Designing a minibinder against a cyanovirin-N domain

A phenylalanine side chain, flanked by a tyrosine and an isoleucine, gave this site an oily patch beside a group of charged residues. The target was a cyanovirin-N domain-containing protein from Nostocales.

Target sequence: MCIIFFVKWYKAAISCETGTVIYHPNNSLATCSLAQNVNVQVSSPATGTSNFPCKANSYIFFNEKGQFNSCELSEEIKIRTGNVVETCEAEYKIRVAFSDQGVLSINCSAY

Starting binder sequence: DLDKELHRKGYSGYILSEDDNGNVLLAVIDKKTGKLPLINVNLKKSDEEIIKEVEKVFEKILKD

Predicted complex (target, then binder):
Amino acid sequence: MCIIFFVKWYKAAISCETGTVIYHPNNSLATCSLAQNVNVQVSSPATGTSNFPCKANSYIFFNEKGQFNSCELSEEIKIRTGNVVETCEAEYKIRVAFSDQGVLSINCSAY
Amino acid sequence: DLDKELHRKGYSGYILSEDDNGNVLLAVIDKKTGKLPLINVNLKKSDEEIIKEVEKVFEKILKD
């Protein structure tokens, strides 16, 4: 049995595995284990639109503002920071940080 | 590096929010049990101190 959440920033539905949902104190979704792979689009004036393919049976995380925070990747992606391009491997952790001014940082970690 | 030390202990950590004083909401997965507490920690503390706080939270959960 899956629970579906609509992520307000991206109008995307995510399917959560039963019993894995955890909420922030303000009752926004904090995390769940994904029942299916999902592609999360994140747009920022600094970076444009980025796509994060998140892996099923792994946790996806959101900050208290409902913004995508992190997941484990279902496939490798390329990350652009200014003129630097980095490859983040499938099954690695991707973390996205936002500021009040829309500046986005993207970090890739094997841990 | 906190992520590396958490991984060595069998955990996976995610910083969900951070204030100006280094206070963070840390989501920690225990890969062996699947437990995922959300823990308030301060990143100005050493990695060793933060990991001890994490371990205390898991000890309490296991006793429940």

All structures and all gains or losses in binding were computed, and none was checked by experiment.

At the start, the binder's first strand made backbone hydrogen bonds to target Asn69, Lys93 and Arg95. Binder Tyr14, Leu16, Ala27 and Leu36 surrounded target Phe61, while the binder's first helix leaned on target Tyr111. Each trial edited the template, meaning the best binder so far, and was compared with it.

Trial 1. Isoleucine 15 to leucine, leucine 16 to methionine and leucine 36 to methionine ranked far lower. No reliable binding arrangement emerged. In the template, Ile15 lay against target Arg95, strand neighbour Leu16 against target His24 and Phe61, and loop residue Leu36 across the oily patch. All three stayed hydrophobic, so shape probably mattered.

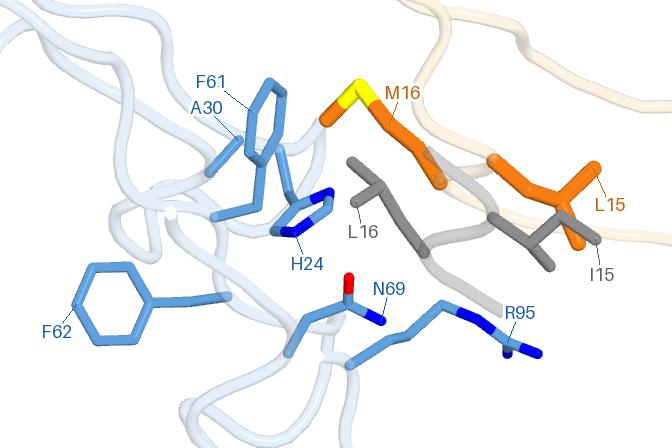
Binder edits isoleucine 15 to leucine and leucine 16 to methionine, with old side chains gray, new ones orange and target residues, including Phe61 and Arg95, blue. The close-ups each come from a single predicted structure, whose polar contacts are dashed; the description keeps to bonds found in a majority of the models.

Trial 2. With isoleucine 15 to serine and leucine 16 to phenylalanine, the design was predicted to bind far worse. Its placement was uncertain. Serine offered little surface to target Arg95, and phenylalanine may have crowded target Phe61. The template stayed.

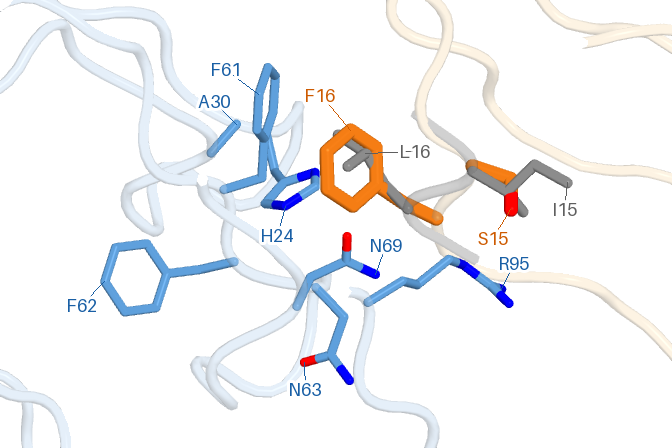
Isoleucine 15 to serine and leucine 16 to phenylalanine, overlaid on the template's pose near target Phe61 and Arg95.

Trial 3. Histidine 7 to tyrosine and serine 12 to arginine outperformed the template in silico, and both were carried forward. On the helix, Tyr7 kept the contact with target Tyr111. On the first strand, Ser12 had only grazed target Lys93 and Tyr111. The long, positive Arg12 rested against target Tyr111, formed a salt bridge with Glu72 and hydrogen-bonded to the backbone of Glu91 and Ala110. Binder Tyr14 also gained a hydrogen bond to target Glu72. These contacts suggested arginine contributed, though the edits were not separated.

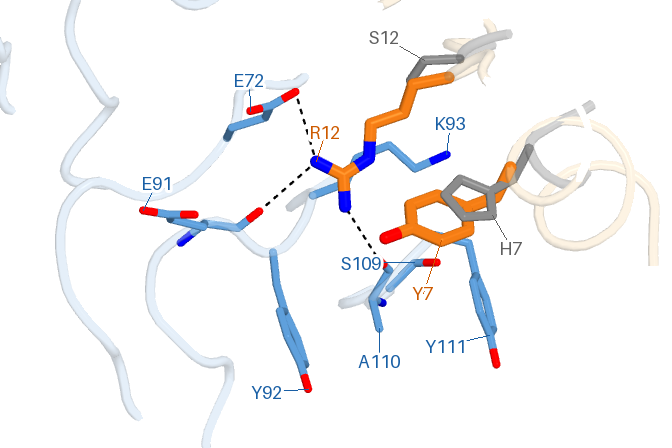
Histidine 7 to tyrosine and serine 12 to arginine near target Glu72, Glu91, Ala110 and Tyr111.

Trial 4. Arginine 12 to glutamine with isoleucine 15 to valine made the design far less likely to bind, by the model. It could not be docked with confidence. Neutral glutamine could not keep the salt bridge to target Glu72, and valine offered target Arg95 less surface.

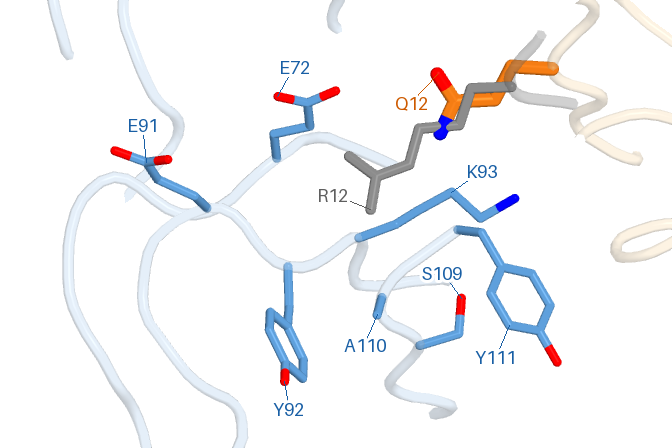
Arginine 12 to glutamine near target Glu72 and Tyr111.

Trial 5. Valine 24 to alanine and aspartate 64 to asparagine ranked higher and entered the template. Neither position, on the second strand and at the chain's end respectively, touched the target consistently before or after. Binder Leu16 gained a backbone hydrogen bond to target Asn69, but any link to the edits was indirect.

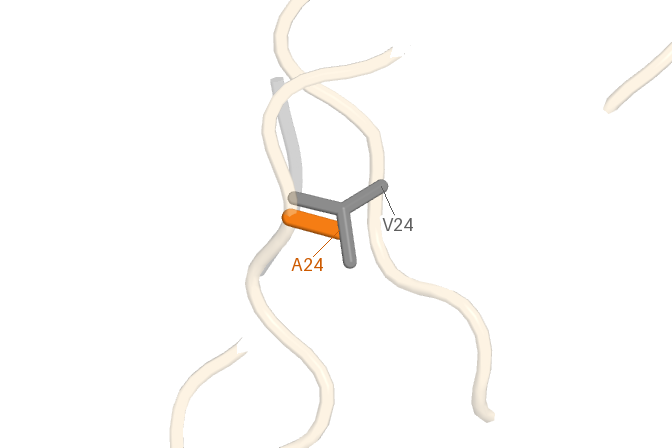
Valine 24 to alanine, with no target residue near enough to draw.

Trial 6. After arginine 12 to threonine and tyrosine 14 to tryptophan, the design was expected to be a far weaker binder. The model found no dependable fit. Both original strand residues had bonded to target Glu72, and Tyr14 had also lain against target Phe61 and Lys93. Threonine lacked arginine's reach and charge, while tryptophan replaced a hydroxyl-bearing ring with a bulkier one.

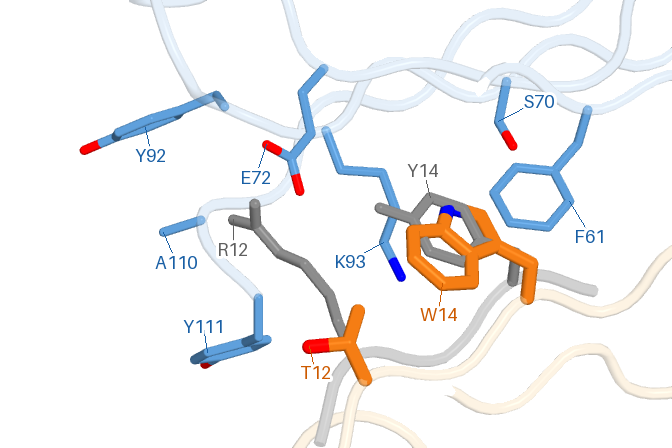
Arginine 12 to threonine and tyrosine 14 to tryptophan near target Phe61, Glu72 and Lys93.

Trial 7. Tyrosine 7 to arginine, isoleucine 15 to leucine and serine 17 to methionine underperformed by a wide margin in silico. No trustworthy complex was obtained. The edits removed a ring from beside target Tyr111 and enlarged a strand residue that had just brushed target Glu64. Leucine also lacked the branch near the backbone that suits isoleucine to strands.

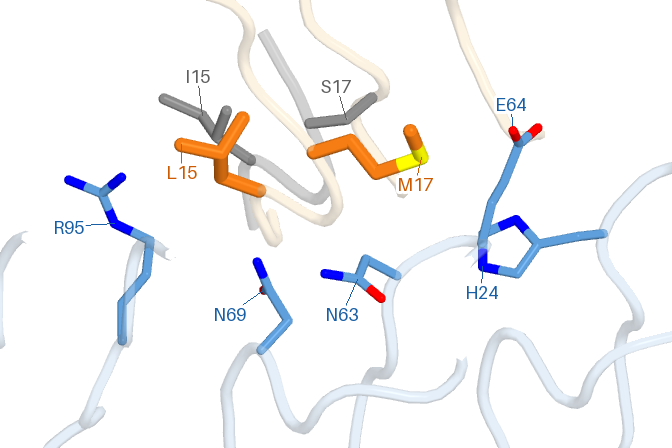
Isoleucine 15 to leucine and serine 17 to methionine near target Glu64, Asn69 and Arg95.

Trial 8. Aspartate 3 to glutamate and leucine 36 to proline were predicted to bind worse. On the helix, the longer Glu3 kept the salt bridge to target Lys93, added one to Arg95 and touched Tyr111. Pro36 still met target Ile22, Tyr59 and Phe61. Other contacts appeared too, although binder Arg12 no longer rested against target Tyr111. Added contacts did not ensure a better prediction, and the template stayed.

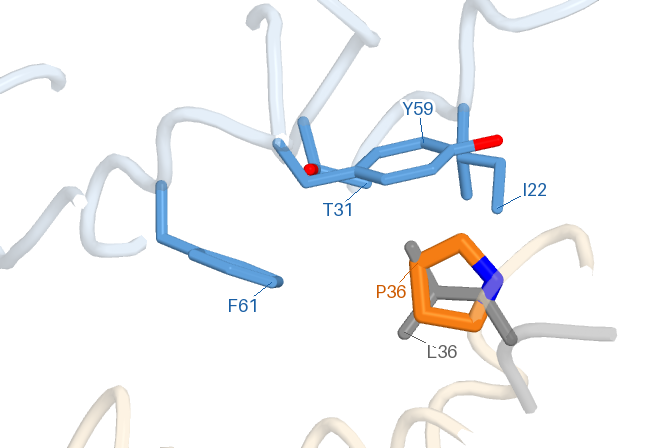
Leucine 36 to proline near target Ile22, Tyr59 and Phe61.

Trial 9. Arginine 12 to threonine, paired with leucine 16 to tyrosine, ranked far lower. The binding geometry was unresolved. Threonine again gave up the charge pairing with target Glu72, and tyrosine may have fitted poorly where leucine had met target Phe61.

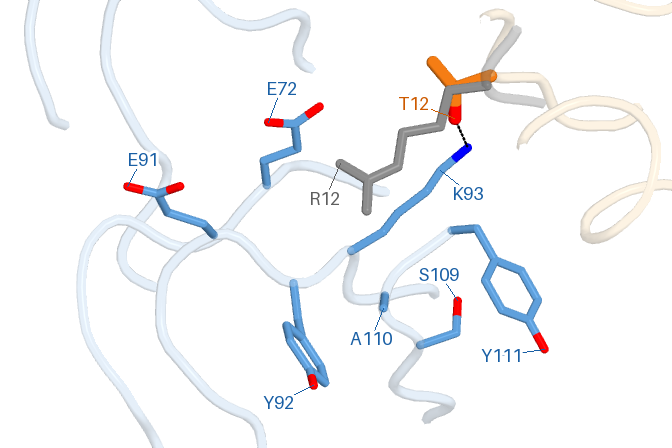
Arginine 12 to threonine near target Glu72, Ala110 and Tyr111.

Trial 10. Lysine 4 to valine and leucine 36 to glycine left the design far less likely to bind, by the model. No convincing arrangement was found. Lysine's long chain had touched target Tyr111, and valine is shorter and less suited to helices. Glycine left no side chain to cover target Ile22, Tyr59 and Phe61.

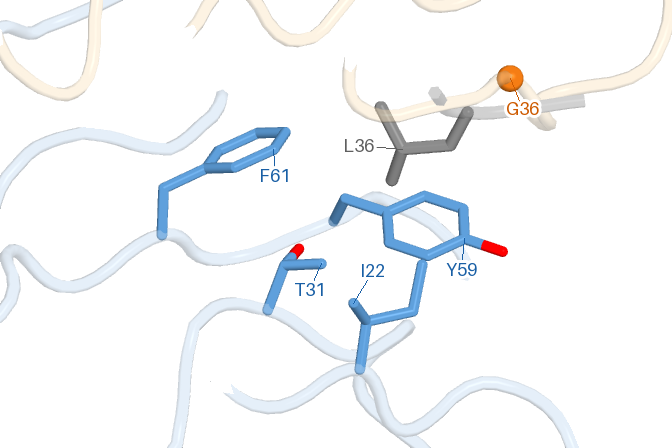
Leucine 36 to glycine near target Ile22, Tyr59 and Phe61.

Trial 11. Aspartate 3 to phenylalanine with tyrosine 7 to tryptophan underperformed in silico. Both new helix rings touched target Tyr111, but the salt bridge from position 3 to target Lys93 was gone. Extra aromatic surface may not have repaid that loss.

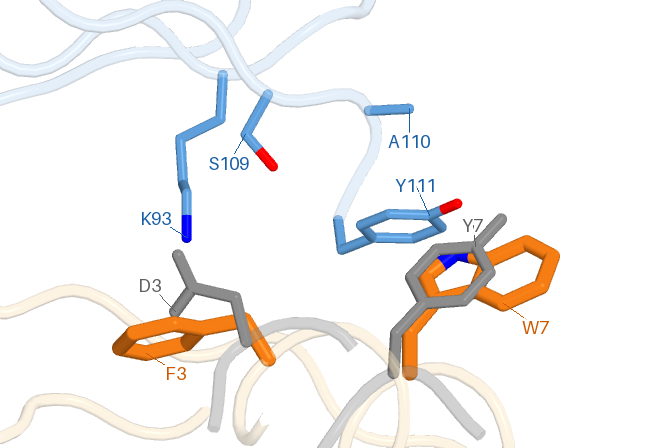
Aspartate 3 to phenylalanine and tyrosine 7 to tryptophan near target Lys93 and Tyr111.

Trial 12. Aspartate 20 to lysine, aspartate 30 to histidine and isoleucine 39 to methionine gave a design expected to be a stronger binder, which became the template. These positions, in a loop and the second and third strands, had no lasting target contact in either version. The binder became less negative, but the contacts did not explain the gain.

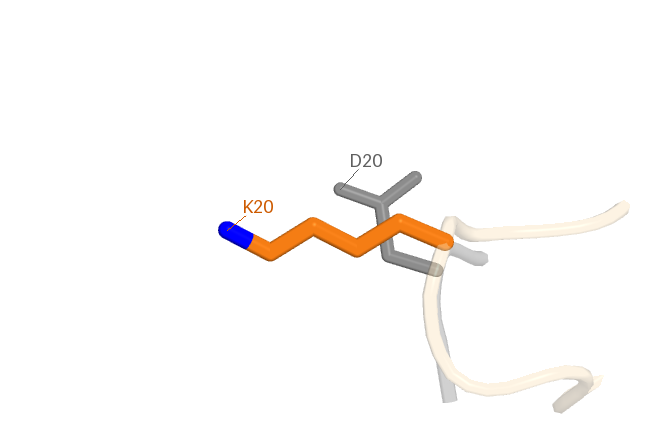
Aspartate 20 to lysine, with no target residue within drawing range.

Trial 13. Lysine 4 to leucine, tyrosine 14 to phenylalanine and leucine 38 to tyrosine were predicted to bind far worse. Leu4 still touched target Tyr111, and Tyr38, on the third strand, added target Thr31 to its contact with Ile22. Phe14 stayed against target Phe61 and Lys93 but had no hydroxyl for Glu72. Binder Ile15 lost its backbone bond to target Asn69, and binder Leu36 left target Ile22. Those losses may have outweighed the new contacts.

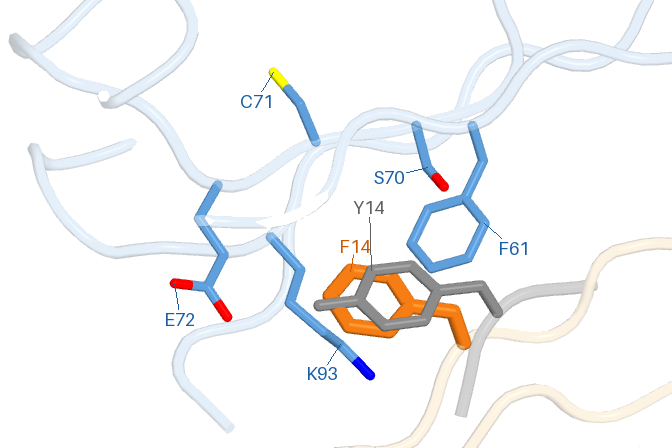
Tyrosine 14 to phenylalanine near target Phe61, Glu72 and Lys93.

Trial 14. Tyrosine 7 to lysine, arginine 12 to threonine and leucine 16 to tyrosine ranked far lower. The model could not settle on a placement. This repeated the pair from trial 9 and also removed the ring beside target Tyr111; a positive charge on the helix evidently did not compensate.

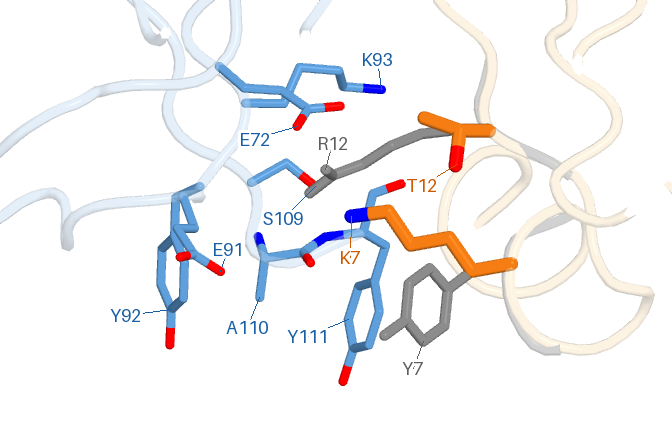
Tyrosine 7 to lysine and arginine 12 to threonine, overlaid on the template's pose near target Glu72 and Tyr111.

Trial 15. Aspartate 3 to tryptophan and tyrosine 14 to glutamate underperformed heavily in silico. Trp3 traded the salt bridge with target Lys93 for contact with Tyr111. Glu14 formed salt bridges with target Lys93 and Arg95 and a hydrogen bond to Ser70, but lost the bond to Glu72. Binder Arg12 lost its packing against target Glu72 and Tyr111 and its bond to Ala110, and sat near the like-charged Lys93. The new charge pairs probably came at the expense of that network.

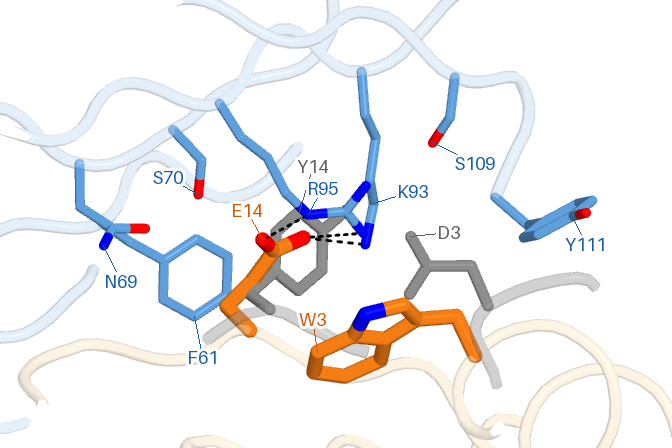
Aspartate 3 to tryptophan and tyrosine 14 to glutamate near target Lys93, Arg95 and Tyr111.

Trial 16. Arginine 12 to phenylalanine with leucine 16 to glutamate was far less likely to bind, by the model. No credible complex resulted. Phenylalanine could not pair with target Glu72, and glutamate put a charge where leucine had covered the oily target Phe61.

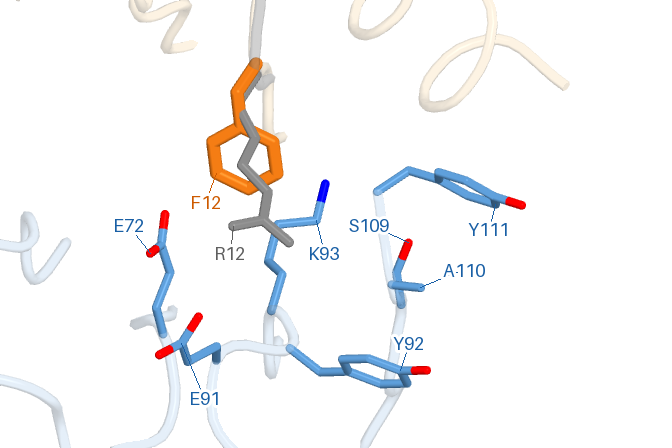
Arginine 12 to phenylalanine, overlaid on the template's pose near target Glu72 and Tyr111.

The best design came from trial 12 and carried the edits of trials 3, 5 and 12. It ranked far higher than the start, with a confidently predicted interface.

Final sequence: DLDKELYRKGYRGYILSEDKNGNALLAVIHKKTGKLPLMNVNLKKSDEEIIKEVEKVFEKILKN

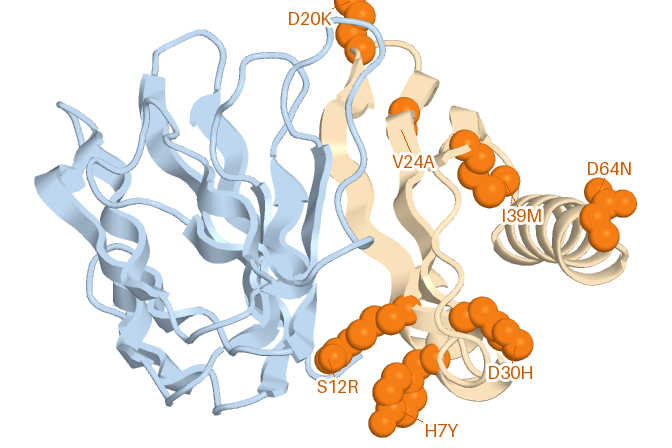
The final complex, with the target pale blue, the binder pale orange and side chains that differ from the start as orange spheres.

The predictions favored a binder whose first strand hydrogen-bonded through its backbone to target Asn69, Lys93 and Arg95. On that strand, they favored long, positive Arg12 and hydroxyl-bearing Tyr14 for target Glu72, branched Ile15 against target Arg95, and medium-sized, hydrophobic Leu16 against target Phe61. Binder Ala27, Ile29, Leu36 and Leu38 completed the nonpolar cover over target Phe61, Tyr59 and Ile22. On the helix, the preferred design paired acidic Asp3 with target Lys93 and set Lys4 and aromatic Tyr7 against target Tyr111.

The predictions argued against replacing binder residues 12, 14, 15 or 16, even conservatively, against shrinking Leu36, and against trading Asp3 for a ring. Because edits always came in groups, each of these preferences remained an inference.